Researcher: The target is a DUF305 domain-containing protein from Mycobacteriales, possibly just one domain of it, and the binder is a 74-residue minibinder.

Target sequence: MFLQMMYPHHAQAVEMAKLVPTRSQNQQVKDLATAIENAQAPEMQQMTTLLAGFGKPAPSATMSHSMPGLMTPQQMTELTGLSGAAFDKMWLQMMVEHHQGAITMANDELKNGTNADAKKMAEAIIAAQQGEIATMNGMLAKM

Starting binder sequence: QSESERAEIKKKIRAMLKNLRAFRKALEKRLKAVKAKKKKGLADDDDDTTEEILKTQLRRVGDQMEILISMLKQ

Modelled complex:
């Protein structure tokens, strides 16, 4: 369950990161978006590989249910229509919320999960995304 | 799952590790450049933020590699 839910959750973060190059002129937002994409896409490959090791199919990148911190289609539309400083602020606020949702799901895996590799992935996600939240909050405080 | 399927999974993991090693080298190069800029007194607040991002990325890549190595041992 964790891997099947976290995969589409990550896919949305990658989708959000891909909006940045054409909408932001803030180099730090661009750098963070690249970092998120370059980290979360390999993690998605790890999720499909781990599921394949369990004999399970690759999960869908399509979001089909609510998850903590997931952006709605309306929120994605609003974000897509922004540029410049307004885009940067909304993107950072949304990405913080999105990361907090990922941490919630990862903590649930640590509490309830039974697979050692999935739990290691959950620990790594928490540590990395807590660091990224701190960076994003720092950027937001300067806006 | 068959012996052939397990071999394909391990081949995929090894390919992923190769890509992560290359990515780690690129990140290390960028971090070294930012640290050199700071040592020369040429860095600003944006460079501090860049250093934070790179350090988090390097740790995350290390964790990703450790997980993949663990998966190879199954």
């Amino acid at each position: 369950m964790f891997l099947q839910m976290m995969y589409p959750h990550h896919a949305q973060a990658v989708e959000m990161a891909k909006l940045v190059p054409t909408r932001s002129q803030n180099q730090q937002v661009k750098d963070l978006a690249t970092a998120i994409e370059n980290a979360q896409a390999p993690e998605m490959q790890q999720m499909t590989t781990l599921l394949a090791g369990f004999g399970k199919p690759a999960p869908s990148a399509t979001m089909s249910h609510s998850m903590p911190g997931l952006m709605t289609p309306q929120q994605m539309t609003e974000l897509t229509g922004l540029s410049g400083a307004a885009f940067d602020k909304m993107w950072l606020q949304m990405m913080v919320e999105h990361h907090q949702g990922a941490i919630t799901m990862a903590n649930d895996e640590l509490k309830n999960g039974t697979n050692a590799d999935a739990k290691k992935m959950a620990e790594a996600i928490i540590a990395a995304q807590q660091g990224e939240i701190a960076t994003m909050n720092g950027m937001l405080a300067k806006m | 799952q068959s012996e052939s399927e397990r071999a394909e999974i391990k081949k995929k993991i090894r390919a992923m590790l190769k890509n992560l090693r290359a990515f780690r080298k690129a990140l290390e190069k960028r971090l070294k450049a930012v640290k050199a800029k700071k040592k020369k007194g040429l860095a600003d607040d944006d460079d501090d933020t860049t250093e934070e991002i790179l350090k988090t990325q390097l740790r995350r890549v290390g964790d990703q590699m450790e997980i993949l190595i663990s998966m190879l041992k199954q």

How does the starting design sit?

Modeller: It lays two helices against a largely helical surface. The first runs past the target's Ala52, Thr49, Gln45 and Asn38. The second stretches from the target's Gln28, past Glu43 and Glu132, to Asp117. All structures and all verdicts on binding here come from computation, not measurement. Each mutant is compared with the reference, meaning the best design so far.

Researcher: The binder's Ser70, late in the second helix, hydrogen-bonds to the target's Asp117. Does Ser70Gly give better predicted affinity than the starting design has?

Modeller: No, much poorer, and no reliable bound structure emerges. Glycine has no hydroxyl to offer the aspartate, and its flexibility may also loosen the helix.

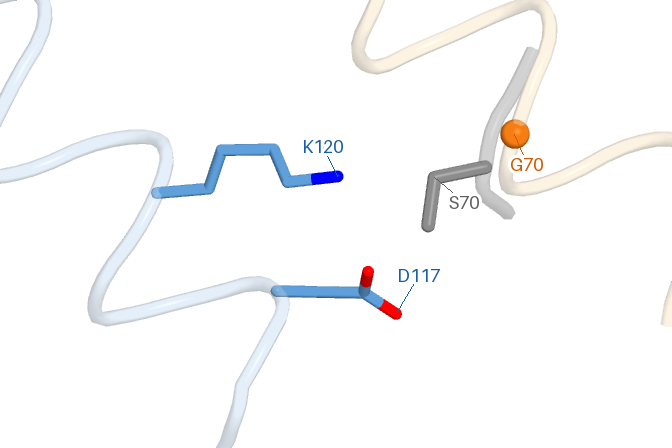
Ser70Gly near target Asp117 and Lys120, with the old side chain gray, the new one orange and target residues blue. Throughout, dashed lines are the polar contacts of just the one model drawn; the text follows the consensus of the predictions, so the two can differ.

Researcher: The binder's Leu68, on the same helix, rests against the target's Gln46. Hypothetically, would Leu68Ile make binding worse or better?

Modeller: Far worse, by prediction, with the binder's placement left uncertain. Isoleucine is the same size but branches next to the backbone, which probably suits both the helix and this contact less well.

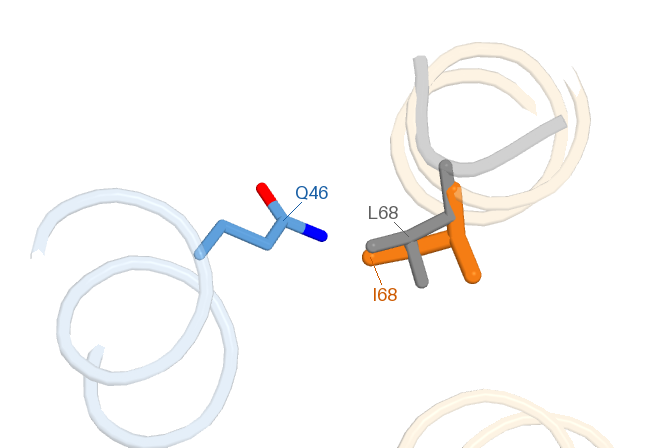
Leu68Ile beside target Gln46.

Researcher: Gln1, at the binder's nonhelical tip, only grazes the target's Ala52 and Gly53. Does Gln1Leu weaken or strengthen the modelled association?

Modeller: It strengthens it, so this mutant becomes the reference. The leucine settles against the target's Gly53, although a backbone hydrogen bond from binder Asp46 to target Gln28 disappears. Glycine leaves an exposed patch that a nonpolar side chain can plausibly cover better than an amide can.

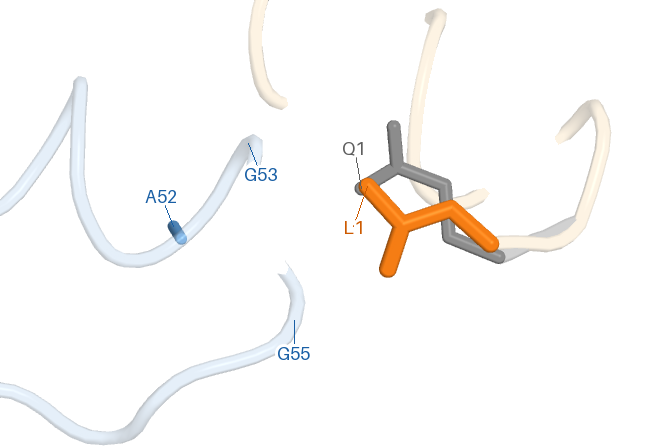
Gln1Leu with target Ala52, Gly53 and Gly55.

Researcher: The binder's Arg60, midway along the second helix, lies against the target's Ala39 and Ala128 and forms salt bridges with Glu43 and Glu132. How does Arg60Trp look for binding?

Modeller: Poor; predicted binding deteriorates. Tryptophan keeps the alanine contacts, reaches the target's Pro42 and hydrogen-bonds to Glu43, but the salt bridges are gone. The binder's Gln64 also lets go of target Ala39 and Glu43. New hydrogen bonds elsewhere apparently cannot make up for losing a positive charge between acidic residues.

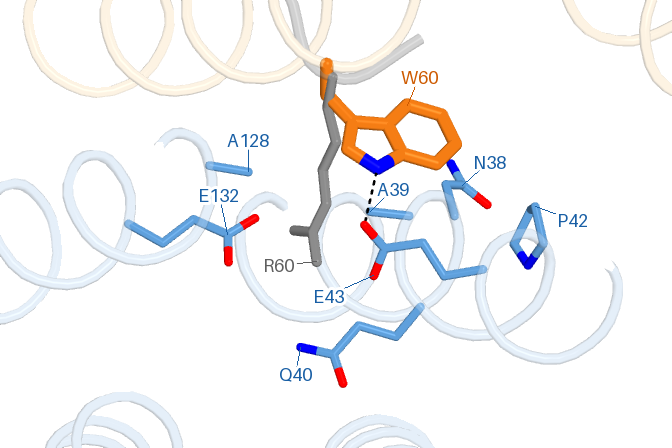
Arg60Trp among target Ala39, Pro42, Glu43, Ala128 and Glu132.

Researcher: Near the end of that helix, the binder's Met71 nestles against the target's Thr49, Leu50 and Asp117. Which better describes Met71Ser, a stronger binder than the reference or a weaker one?

Modeller: A much weaker one, the prediction says, and it has no trustworthy docked position. Serine is probably too short and polar to fill the space that methionine occupies.

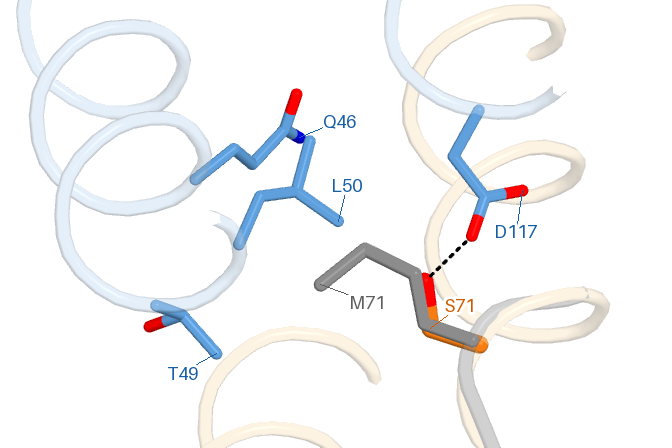
Met71Ser with target Gln46, Thr49, Leu50 and Asp117.

Researcher: In the current reference, the binder's Ser70 hydrogen-bonds to the target's Lys120 as well as Asp117. Does Ser70Glu improve the computed affinity?

Modeller: No, it falls sharply, and the binding arrangement is unresolved. Glutamate might pair with the lysine, but it also brings negative charge close to the aspartate. Taken with the glycine result, this suggests the site prefers a small hydroxyl that can both donate and accept hydrogen bonds.

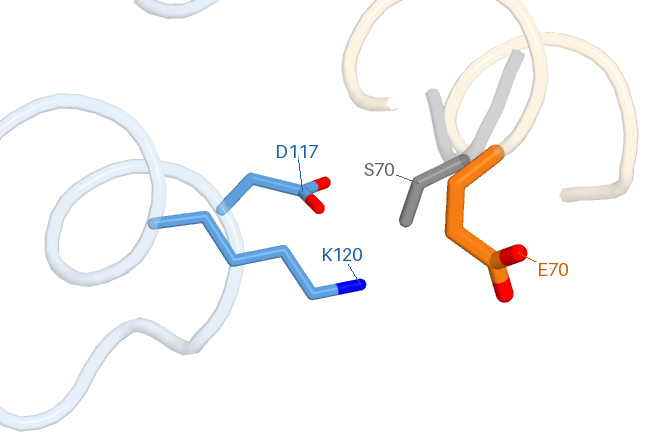
Ser70Glu, laid onto the earlier design's pose, near target Asp117 and Lys120.

Researcher: Back to the binder's Arg60, which bridges the target's Glu43 and Glu132. Would Arg60Leu be expected to make binding worse or better?

Modeller: Much worse, with no dependable complex to inspect. Leucine offers the glutamates neither a charge nor the hydrogen bond that tryptophan manages, which may explain why it costs more.

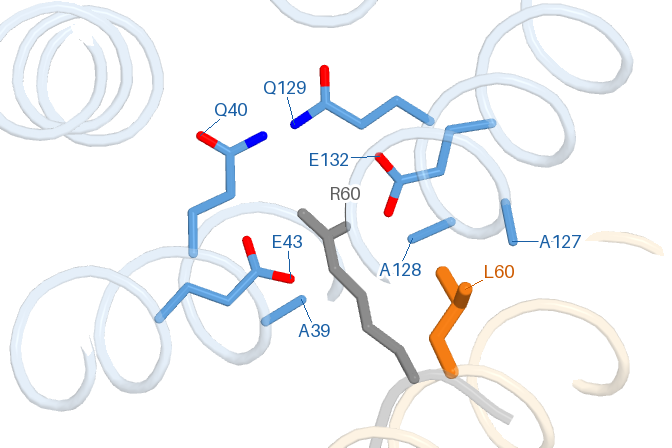
Arg60Leu among target Ala39, Glu43, Ala128 and Glu132.

Researcher: The binder's Gln57, also on the second helix, touches the target's Ala35. Does Gln57Leu weaken or strengthen the association?

Modeller: It greatly weakens the predicted association. The leucine contacts the target's Asp31, Leu32 and Ala35, but the binder shifts. Its Met16, Leu20 and Phe23 find new contacts, while its Leu1, Ile9 and Ile13 leave target Gly53, Ala52 and Thr49. The loss probably reflects that displacement in this particular binder more than a poor local fit for leucine.

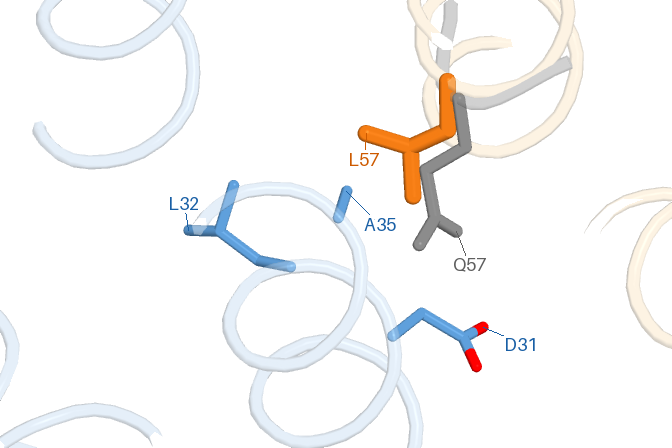
Gln57Leu, with the earlier binder laid onto the mutant's pose, beside target Asp31, Leu32 and Ala35.

Researcher: How does Met71Tyr look, at the binder position that meets the target's Thr49, Leu50 and Asp117?

Modeller: Very poor; computed binding drops steeply, and no convincing pose is found. A rigid aromatic ring may not fit where methionine can bend. Since serine also fares badly, the site seems to need a flexible, nonpolar side chain of about methionine's size.

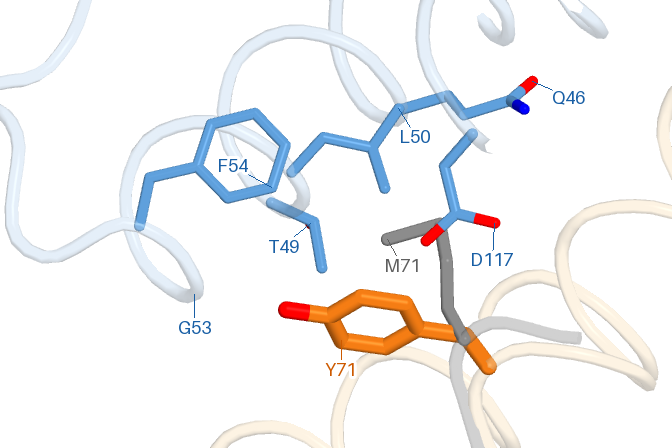
Met71Tyr with target Thr49, Leu50, Gly53, Phe54 and Asp117.

Researcher: On the second helix, the binder's Ile67 leans on the target's Lys120 and Met121. Is Ile67Gln a stronger or a weaker binder than the reference?

Modeller: It is modelled as far weaker, without a well-defined complex. Methionine and the carbon stem of lysine present a greasy surface, which a polar amide probably covers poorly.

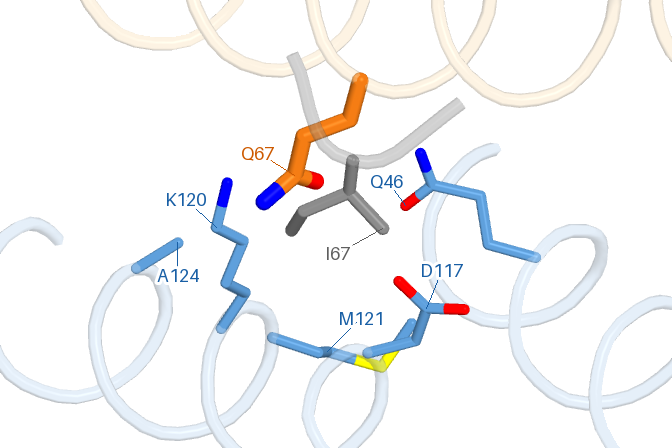
Ile67Gln near target Asp117, Lys120, Met121 and Ala124.

Researcher: On the first helix, the binder's Met16 lies along the target's Gln45 and Gln46. Does Met16Leu give better affinity?

Modeller: No, predicted affinity is much poorer, and the binder cannot be placed with confidence. Both residues are nonpolar, so shape is the likely issue: leucine is shorter and forked, and may not follow the glutamines as methionine does.

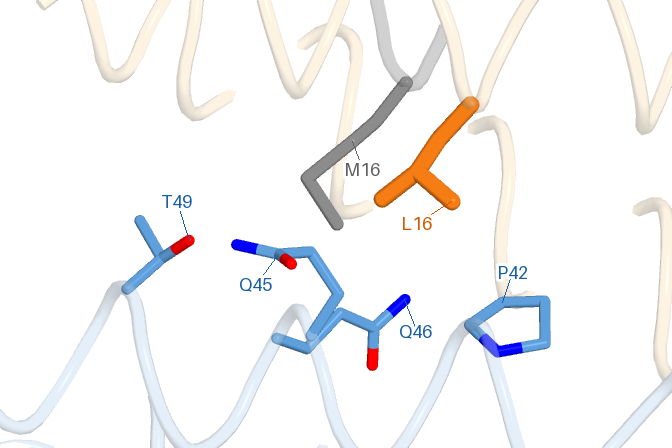
Met16Leu with target Pro42, Gln45, Gln46 and Thr49.

Researcher: Earlier in that helix, the binder's Ile9 contacts the target's Ala52. Hypothetically, would Ile9Trp make binding worse or better?

Modeller: Neither; it is predicted to be about the same, so the reference keeps isoleucine. Tryptophan spreads over the target's Thr49, Ala52 and Gly53 and hydrogen-bonds to the Thr49 backbone. There seems to be room at this edge, but the contacts don't explain why the extra coverage brings no gain.

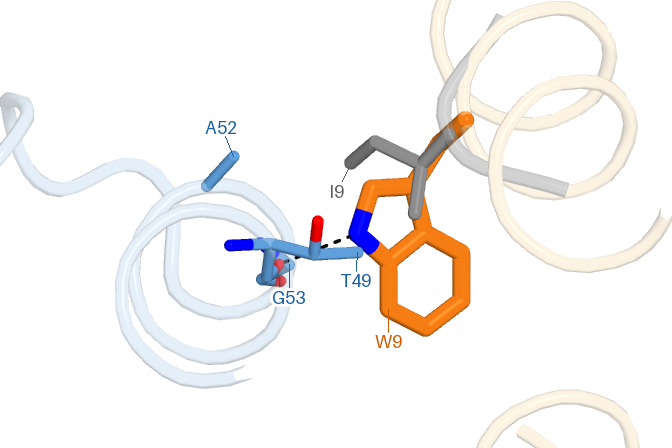
Ile9Trp beside target Thr49, Ala52 and Gly53.

Researcher: The binder's Gln64, on the second helix, hydrogen-bonds to the target's Glu43 and the Ala39 backbone, and also engages Gln46. Does Gln64Glu weaken or strengthen the association?

Modeller: It weakens it severely in the prediction, leaving no credible pose. The shape hardly changes, but an amide that donates hydrogen bonds becomes a carboxylate that cannot. Facing a backbone carbonyl and a glutamate, that likely turns attraction into repulsion.

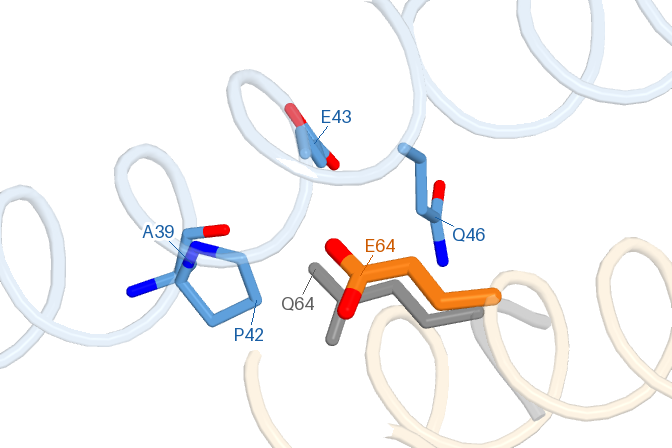
Gln64Glu among target Ala39, Pro42, Glu43 and Gln46.

Researcher: Further back on that helix, the binder's Ile53 sits against the target's Asp31 and Leu32. How does Ile53Val look for binding?

Modeller: Very poor; predicted binding deteriorates badly, and the docking becomes uncertain. Valine is only one carbon smaller, so that extra reach toward the target's Leu32 may be needed for a snug fit.

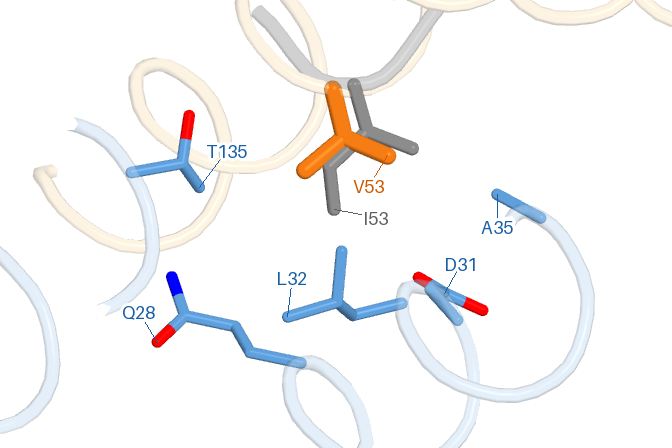
Ile53Val with target Gln28, Asp31, Leu32, Ala35 and Thr135.

Researcher: The binder's Phe23, on the first helix, rests on the target's Asn38. Which better describes Phe23Tyr, a stronger binder or a weaker one?

Modeller: A stronger one, as computed, and it takes over as the reference, with Leu1 retained. The ring still rests on the target's Asn38, while binder Gln57 gains a hydrogen bond to the backbone of target Ala35. A hydroxyl may suit these polar surroundings, but it shows no hydrogen bond to the target here, so the contacts only partly explain the gain.

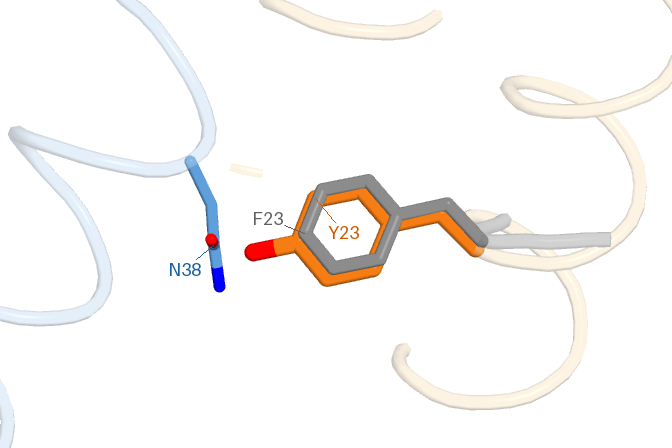
Phe23Tyr beside target Asn38.

Researcher: One helical turn earlier, the binder's Leu20 just brushes the target's Gln46. Does Leu20Arg give better affinity than the reference has?

Modeller: Yes, better predicted affinity, and Arg20 is carried forward in the new reference. It lies against the target's Pro42 and hydrogen-bonds to the Asn38 backbone. Binder Gln57 switches its hydrogen bond from target Ala35 to Glu132, and binder Asp46 regains its backbone bond to target Gln28. Arginine's length and donor groups probably let it use a surface that leucine hardly reaches.

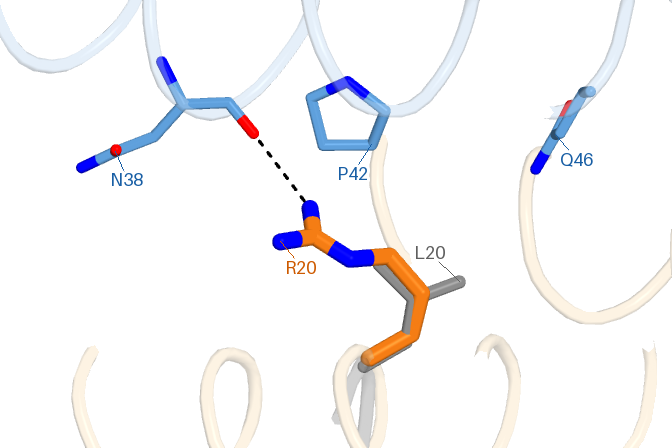
Leu20Arg with target Asn38, Pro42 and Gln46.

Researcher: The binder's Gln57 now touches the target's Ala35 and hydrogen-bonds to Glu132. In this reference, would Gln57Leu make binding worse or better?

Modeller: Neither, according to the prediction, so glutamine stays. Leucine keeps the Ala35 contact and loses the bond to Glu132, while binder Tyr23 gains one to target Asn38. The same substitution is very costly before Tyr23 and Arg20 are present. Together they may steady the first helix, though these mutants cannot separate their roles.

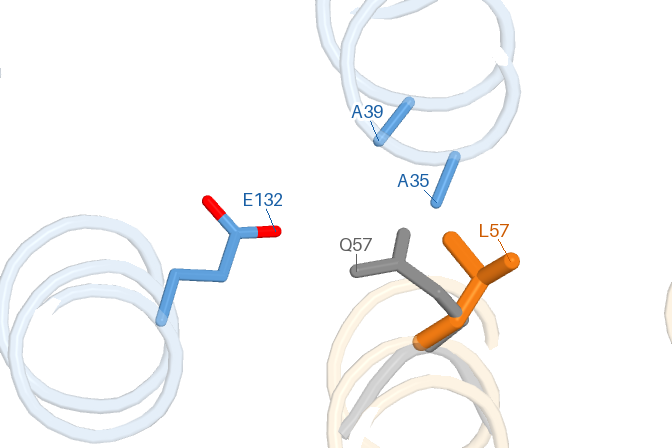
Gln57Leu near target Ala35, Ala39 and Glu132.

Researcher: Next door, the binder's Thr56 contacts the target's Ala128. Does Thr56Gln weaken or strengthen the modelled association?

Modeller: It does neither to any clear degree, and the reference stands. Glutamine leaves the alanine, lies against the target's Gly131, and hydrogen-bonds to that residue's backbone and to Thr135. Binder Thr50 also gains a bond to target Asp31. Such bonds may do little more than replace bonds to water and offset the lost packing.

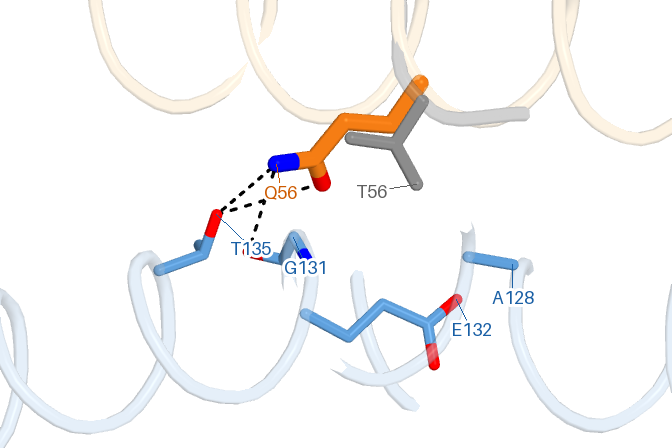
Thr56Gln with target Ala128, Gly131, Glu132 and Thr135.

Researcher: Which design is best overall?

Modeller: The one carrying Gln1Leu + Leu20Arg + Phe23Tyr. It is predicted to bind far better than the starting design, and its interface is modelled with confidence.

Final binder sequence: LSESERAEIKKKIRAMLKNRRAYRKALEKRLKAVKAKKKKGLADDDDDTTEEILKTQLRRVGDQMEILISMLKQ

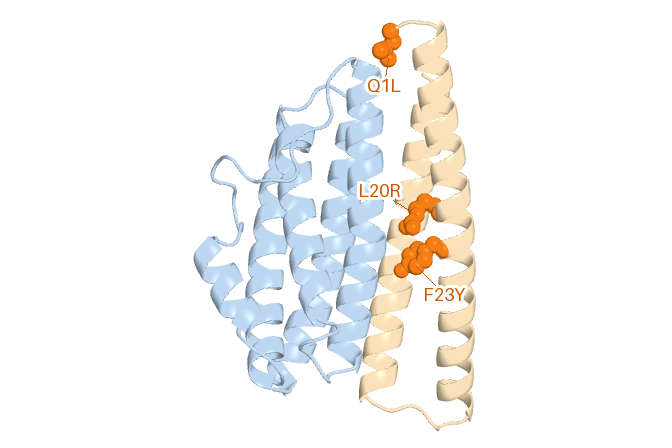
The whole final complex, with the target pale blue, the binder pale orange and the side chains that differ from the start as orange spheres.

Researcher: So what does this target want from a binder?

Modeller: The predictions favor keeping the second helix's key residues, which appear to carry the interface. Its polar positions call for a positive Arg60 between target Glu43 and Glu132, a hydrogen-bond donor in Gln64 facing target Ala39 and Glu43, and the small hydroxyl of Ser70 beside target Asp117. Its nonpolar positions call for closely matched shapes: Ile53 on target Leu32, Ile67 on target Met121, Leu68 on target Gln46, and Met71 on target Thr49 and Leu50. The first helix's Met16 is similarly demanding.

The predicted gains come from the binder's tip and first helix: a nonpolar Leu1 over target Gly53, a long donor in Arg20 reaching the target's Asn38 backbone, and Tyr23 against that same asparagine. Binder positions 9 and 56 accept the larger residues tried without benefit, and position 57 tolerates leucine only in the later design.

The predictions argue against acidic binder residues facing the target's Glu43 or Asp117, against removing the charge of binder Arg60, and against reshaping the close nonpolar contacts, even with substitutions that look conservative.